The target is a signal transduction histidine kinase dimerisation/phosphoacceptor domain-containing protein from Blastopirellula.

Target sequence, possibly a single domain: MTADNGATSADAAARKEQLRQLGHDIKSYLGVVTMGFQALDGAKGDPEEFAELFGIIQEDGIKPLKQTVLDMVKLACEEE

Starting nanobody, numbered sequentially along the chain: EVQLVESGGGLVQAGGSLRLSCVASGIAVSELNIAWYRQPPGNERDWVATIQNGKDFGADSVKGRFTVSRDNAKNTLYLQMNSLEPEDTATYYCWDTLNEIWGQGTLVTVSS

The predicted pose of the binder on its target:
């Protein structure tokens, strides 16, 4: 055991909070995708609404989800 | 910790209106992806409506009749149901995608 247990404990707490936040973000973006696809079924007769929802799914769901997953993998593996 | 409590269900005549409430606790409703679902008697739970980026979206069967809104100050999601029909009879649930939590449901019965 090192003499710097306090700093190690603070590092572990910071890492746990980072993982918690990333997990929250992943679930949030998955929610956008899930709800977006439900709404797409309701918009199938309205091309403008369909296109708007498709854009929301991609820009507010899929893209940030991909980035958040990459950030989580980096944190979990201690890679940049 | 996160709880969803629905209310506002009841018996209403066809053509009538009801407003359902889903009160969230343990987290701000603005941070949730909450949607309304319903389960007609003897059937599976179906998506009804949601709000995304300030816009409400609904299934074809309720579009134009049901509107979702959010009141952040009261931490509440609303479902305004107009022009109700007997086929709208169901138990209505709010669902939080983030925590995968359902409310207990509120029964809506629409009589002809």

None of this was measured; every structure and outcome is a computed prediction.

The first candidate combined I34R in CDR1 with N53Y, F57L and G58A in CDR2, and its complex was predicted to be less stable than the starting one. Neither nanobody could be placed reliably on the target, so contacts offered no explanation. The starting design remained the parent, meaning the best design so far.

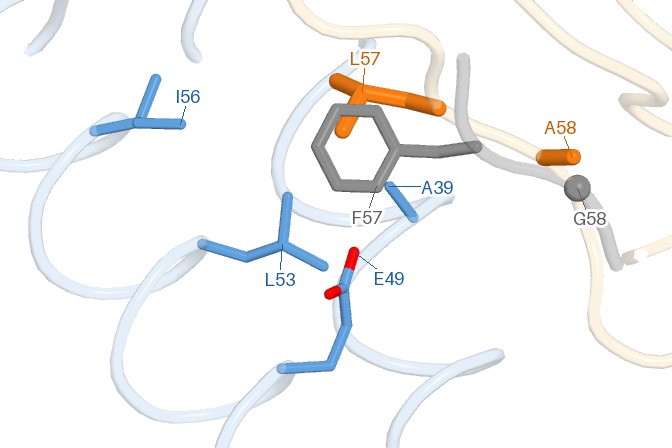
Binder substitutions F57L and G58A with target A39, E49, L53 and I56, with old side chains in gray, new ones in orange and target residues in blue. Each close-up shows one of several predicted models, with close polar atoms joined by dashes; the text goes by what most predictions agree on, which may be fewer bonds.

E31D left predicted binding essentially unchanged. It shortened a CDR1 side chain while keeping the negative charge, the binding mode stayed uncertain, and it was not kept.

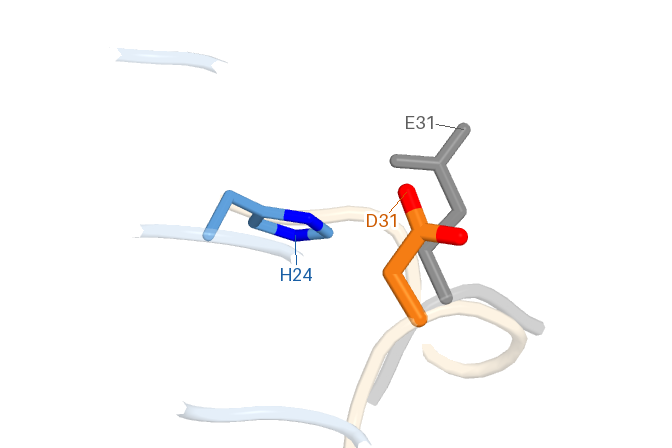
Binder E31D with target H24.

With E31Y and N33T in CDR1 plus T50L and K55N in CDR2, expected affinity decreased. The set removed charges from both loops, but without a trustworthy pose I couldn't assign a cause. The parent stayed.

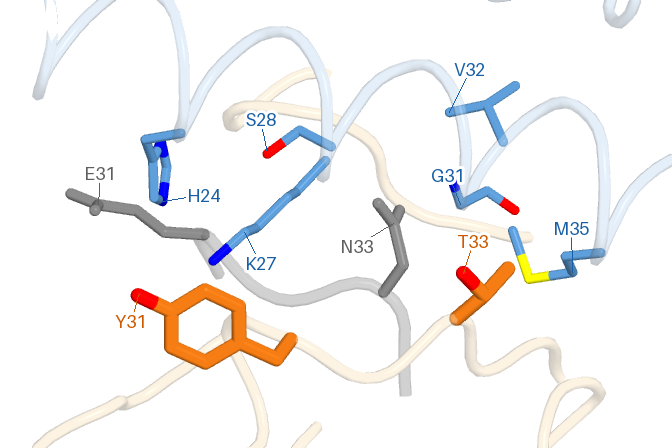
Binder N33T and E31Y with target H24, K27, S28, G31, V32 and M35.

When the binder acquired I34R, G58E and L98G, the modelled complex was about as stable as before. Binder R34 and E58 made no lasting contact, and G98 in CDR3 only grazed target H24, K27 and S28. None was carried forward.

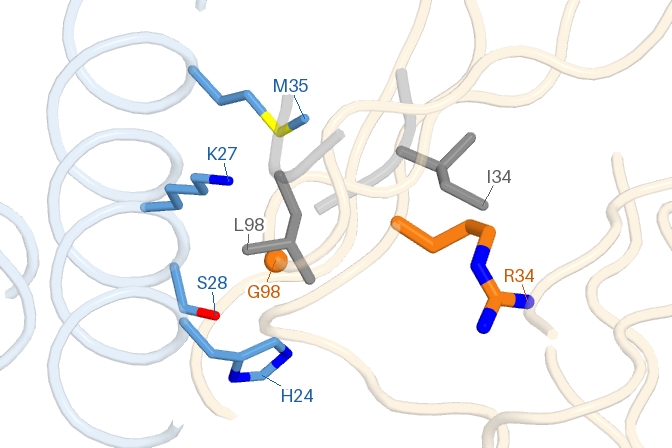
Binder L98G and I34R with target H24, K27, S28 and M35.

L98T strengthened predicted binding and gave a new parent. Where the starting design had no dependable placement, this one settled with T98 against K27 and S28 on a target helix. Threonine is smaller and more polar than leucine but offers more surface than glycine, which plausibly suited that polar patch.

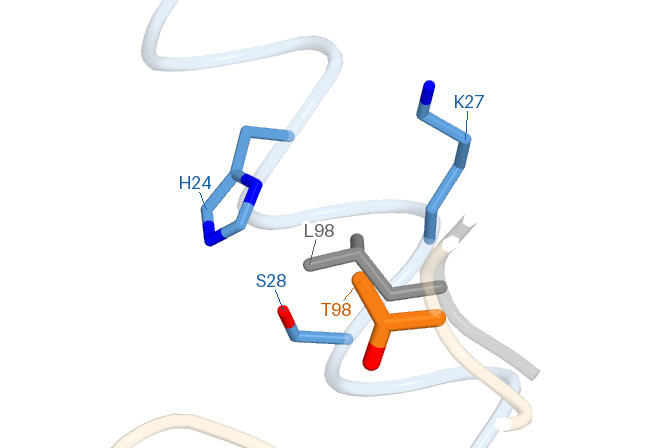
Binder L98T with target H24, K27 and S28.

With Q52P and F57W in CDR2, predicted affinity fell, and the pair was dropped. In the parent, Q52 hydrogen-bonded to the backbone of target V32, while F57 lay against target A39, E49, L53 and I56. The candidate had no reliable pose. Proline cannot donate that hydrogen bond and tryptophan may have been too bulky, but their effects weren't separated.

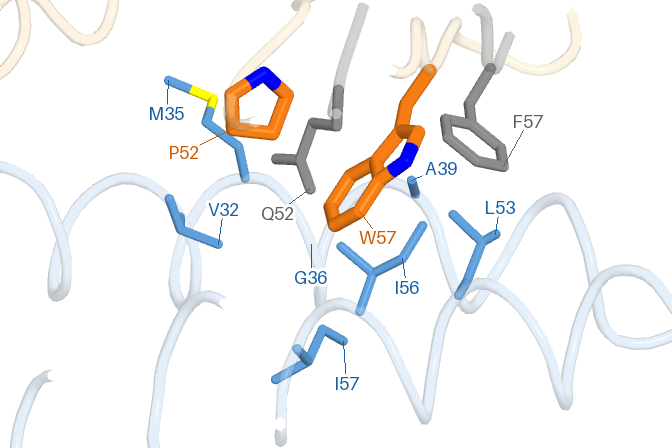
Binder F57W and Q52P with target residues including V32, M35, A39, L53 and I56.

Giving the binder A35D, T50R and F57Y made the computed complex far less stable, so the parent stood. Binder A35 and T50 had both brushed target M35, and the candidate could no longer be placed with confidence. Putting charges beside a hydrophobic methionine was a plausible cost, although the tyrosine could also have contributed.

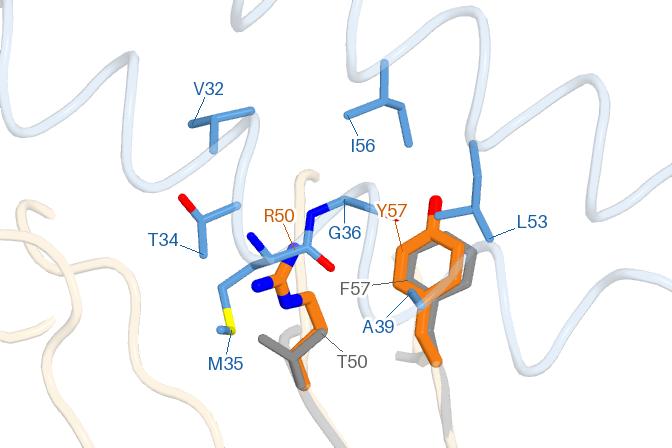
Binder F57Y and T50R, laid onto the parent's pose, with target residues including V32, M35, A39, L53 and I56.

N33F made little difference to predicted binding and was not kept. In CDR1, N33 had hydrogen-bonded to the backbone of target S28 and rested on G31, whereas the phenylalanine leaned on target V32. Binder Y37, W47 and F57 picked up target Q38, G42 and E52, respectively. However, F57 left target A39, and binder K63 lost its hydrogen bond to target G42 and its salt bridge to E49. The gains and losses apparently cancelled.

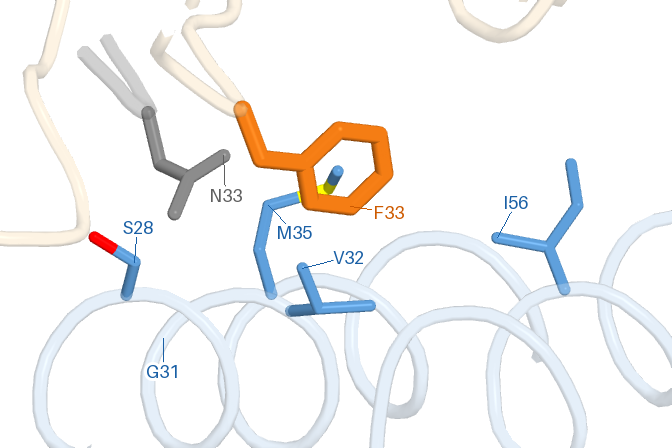
Binder N33F with target S28, G31, V32, M35 and I56.

With F57D alone, expected affinity dropped sharply, and the candidate was discarded. The ring that had covered target A39, E49, L53 and I56 became a short carboxylate, and the pose became uncertain. Aspartate probably both sacrificed hydrophobic packing and brought a negative charge toward target E49.

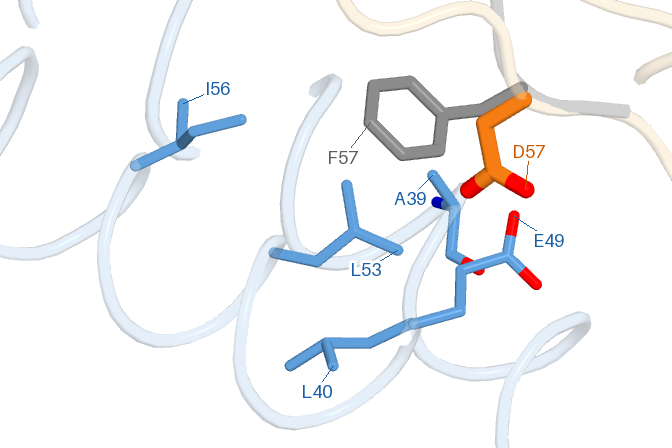
Binder F57D, laid onto the parent's pose, with target A39, L40, E49, L53 and I56.

After N33L and T50S, the complex was predicted to be about as stable as the parent's, and neither was retained. Binder L33 exchanged asparagine's hydrogen bond for packing across target G31, V32 and M35, seemingly an even trade. Binder S50, like the threonine, only skimmed target M35.

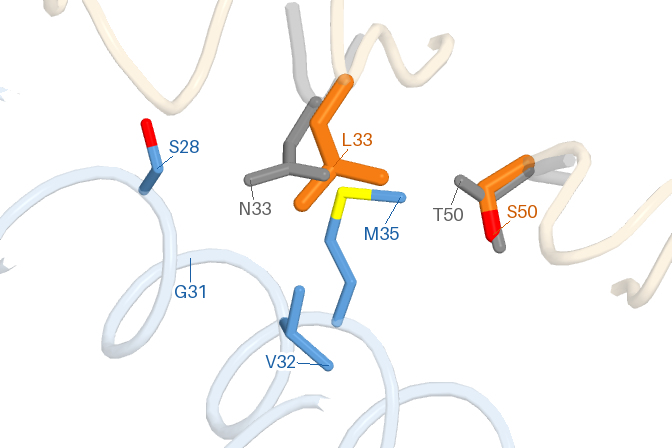
Binder N33L and T50S with target S28, G31, V32 and M35.

Q52S left modelled binding much as it was, and the parent stayed. Serine gave up the hydrogen bond to target V32 and scarcely reached target I56. Elsewhere, binder N33 gained a hydrogen bond to target S28, and binder Y37 and W47 met target Q38 and G42. Binder F57 lost target A39, and K63 lost its bond to target G42. The glutamine's hydrogen bond therefore looked dispensable.

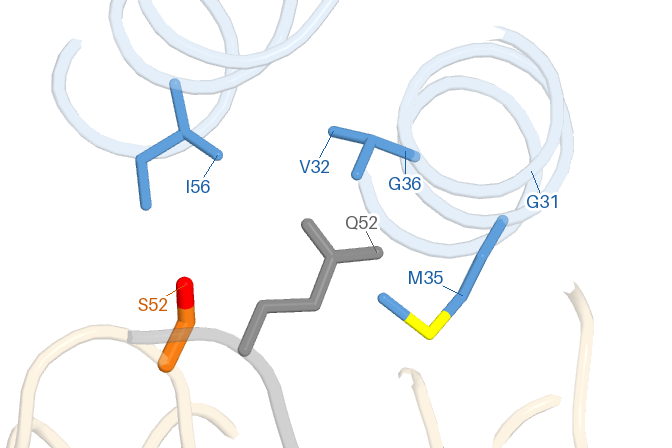
Binder Q52S with target G31, V32, M35, G36 and I56.

With F57L, predicted affinity decreased, and the substitution was rejected. The pose that had held phenylalanine against target A39, E49, L53 and I56 was no longer well defined. Since leucine is also hydrophobic, this suggested that the patch needed the ring's size or flat shape too.

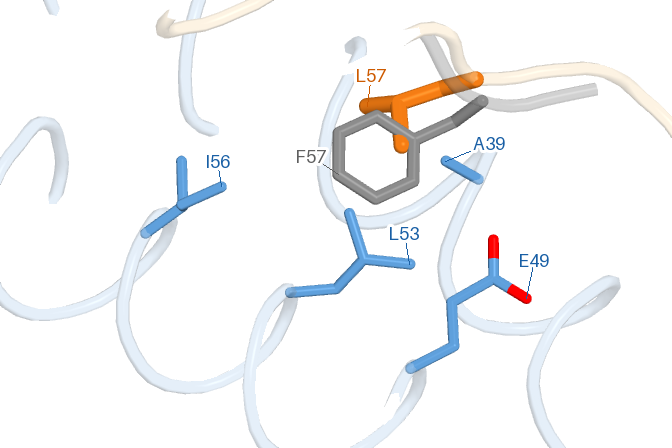
Binder F57L with target A39, E49, L53 and I56.

Once the binder acquired N33V and N53R, the modelled complex was more stable, and this candidate became the parent. V33 lost the hydrogen bond to target S28 but covered target G31, V32 and M35. R53 replaced a hydrogen bond to target D60 with a salt bridge and also lay along target I56. Binder W47 and T50 closed onto target M35, and T97 onto target G31.

Valine may have fitted the shallow surface at the target's glycine, while arginine offered both a complementary charge and a long stem for packing. Neither was tested alone.

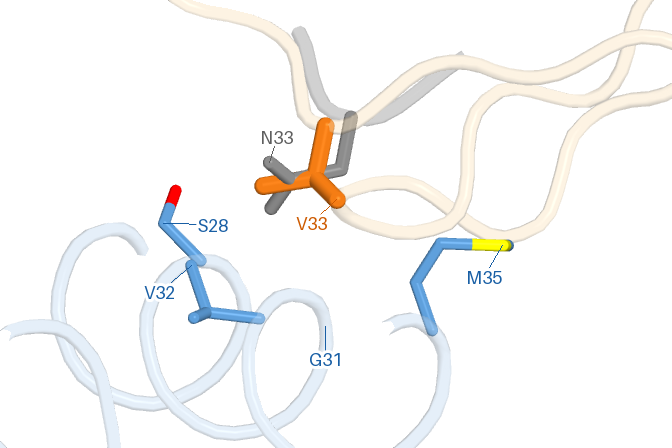
Binder N33V with target S28, G31, V32 and M35.

Q52L, D56G and F57Y together strengthened predicted binding, and all were carried forward. In this parent, Q52 rested on target I56; leucine kept that contact and added target M35, a sensible match for nonpolar neighbors. Y57 retained the phenylalanine's contacts and added packing and a hydrogen bond with target E52. Binder position 56 had no persistent contact either way, so any effect there was presumably through charge or loop shape. The gain came despite binder A35 and W47 losing their packing on target M35.

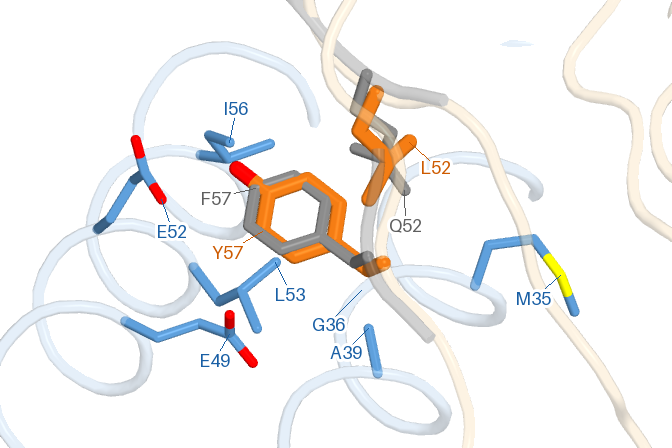
Binder F57Y and Q52L with target residues including M35, A39, E49, E52, L53 and I56.

With I27M, I34L, Y57F and T97A, expected affinity increased, giving a new parent. In CDR1, M27 settled against target H24, which isoleucine had hardly reached, while position 34 still made no steady contact. In CDR3, A97 contacted target M35 where threonine had contacted G31. The backbone of binder E31 gained hydrogen bonds to target H24 and S28, and L52 reached target V32.

Restoring F57 preserved the ring's packing but removed the hydrogen bond to target E52. That bond was evidently not essential, though the reversion itself need not have helped.

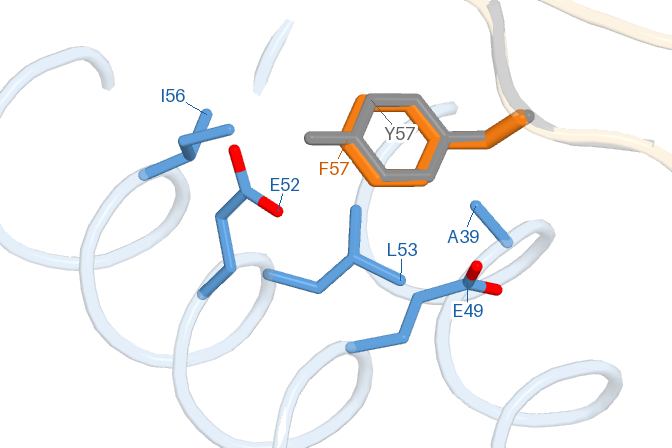
Binder Y57F with target A39, E49, E52, L53 and I56.

When the binder took on V33L and F57M, the predicted complex was far less stable, and the parent was kept. L33 still covered target G31, V32 and M35 but lost S28. M57 held target A39 and L53 but lost E49, E52 and I56. Hydrogen bonds from binder E31 to target S28 and binder N99 to target K27 disappeared, as did L52's contact with target V32. New packing of binder R53 on target D60 and binder A97 on target G31 did not compensate. Losing the ring fitted the earlier results at position 57, but the larger leucine may also have shifted CDR1.

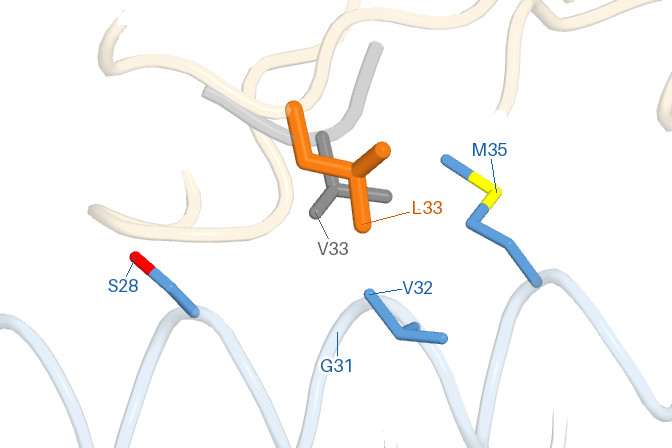
Binder V33L with target S28, G31, V32 and M35.

The best design overall carried I27M, N33V, I34L, Q52L, N53R, D56G, T97A and L98T. It had a confidently modelled interface and was predicted to bind far better than the start.

Its sequence: EVQLVESGGGLVQAGGSLRLSCVASGMAVSELVLAWYRQPPGNERDWVATILRGKGFGADSVKGRFTVSRDNAKNTLYLQMNSLEPEDTATYYCWDATNEIWGQGTLVTVSS

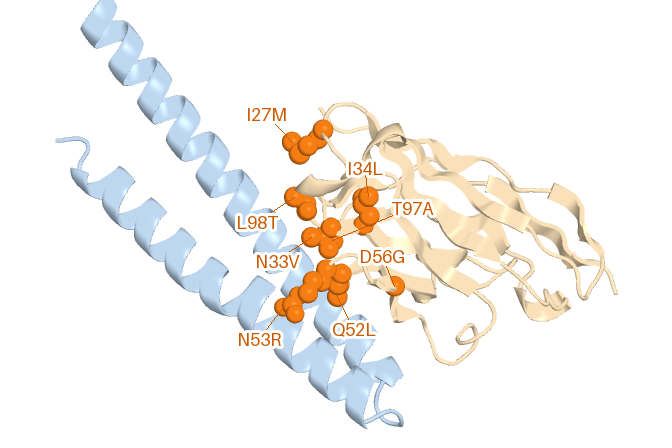
The final complex, with the target in pale blue, the binder in pale orange and side chains that differ from the start as orange spheres.

For this target, the predictions favored hydrophobic coverage of its helices with polar contacts around the edge. The clearest preference was an aromatic ring at binder position 57, over target A39, E49, E52, L53 and I56. Phenylalanine and tyrosine both appeared in improved candidates. Nearby, the best design put a compact valine at 33 against target G31 and V32, and a leucine at 52 across target V32, M35 and I56. Binder V33, T50, W95 and A97 also gathered around target M35, while framework W47 covered target Q38 and A39.

At the edge, the predictions favored a small polar threonine at 98, hydrogen-bonded to target S28, and this was the only gain isolated to one substitution. Binder M27, the E31 backbone and N99 engaged the same stretch of target, from H24 to S28. Positive R53, K55 and K63 on the binder paired with target D60, E52 and E49, respectively.

The main thing the predictions argued against was replacing the ring at 57, particularly with an acid. Charges at binder 35 and 50, proline at 52 with tryptophan at 57, and leucine at 33 with methionine at 57 were also disfavored, though that evidence came only from combined substitutions.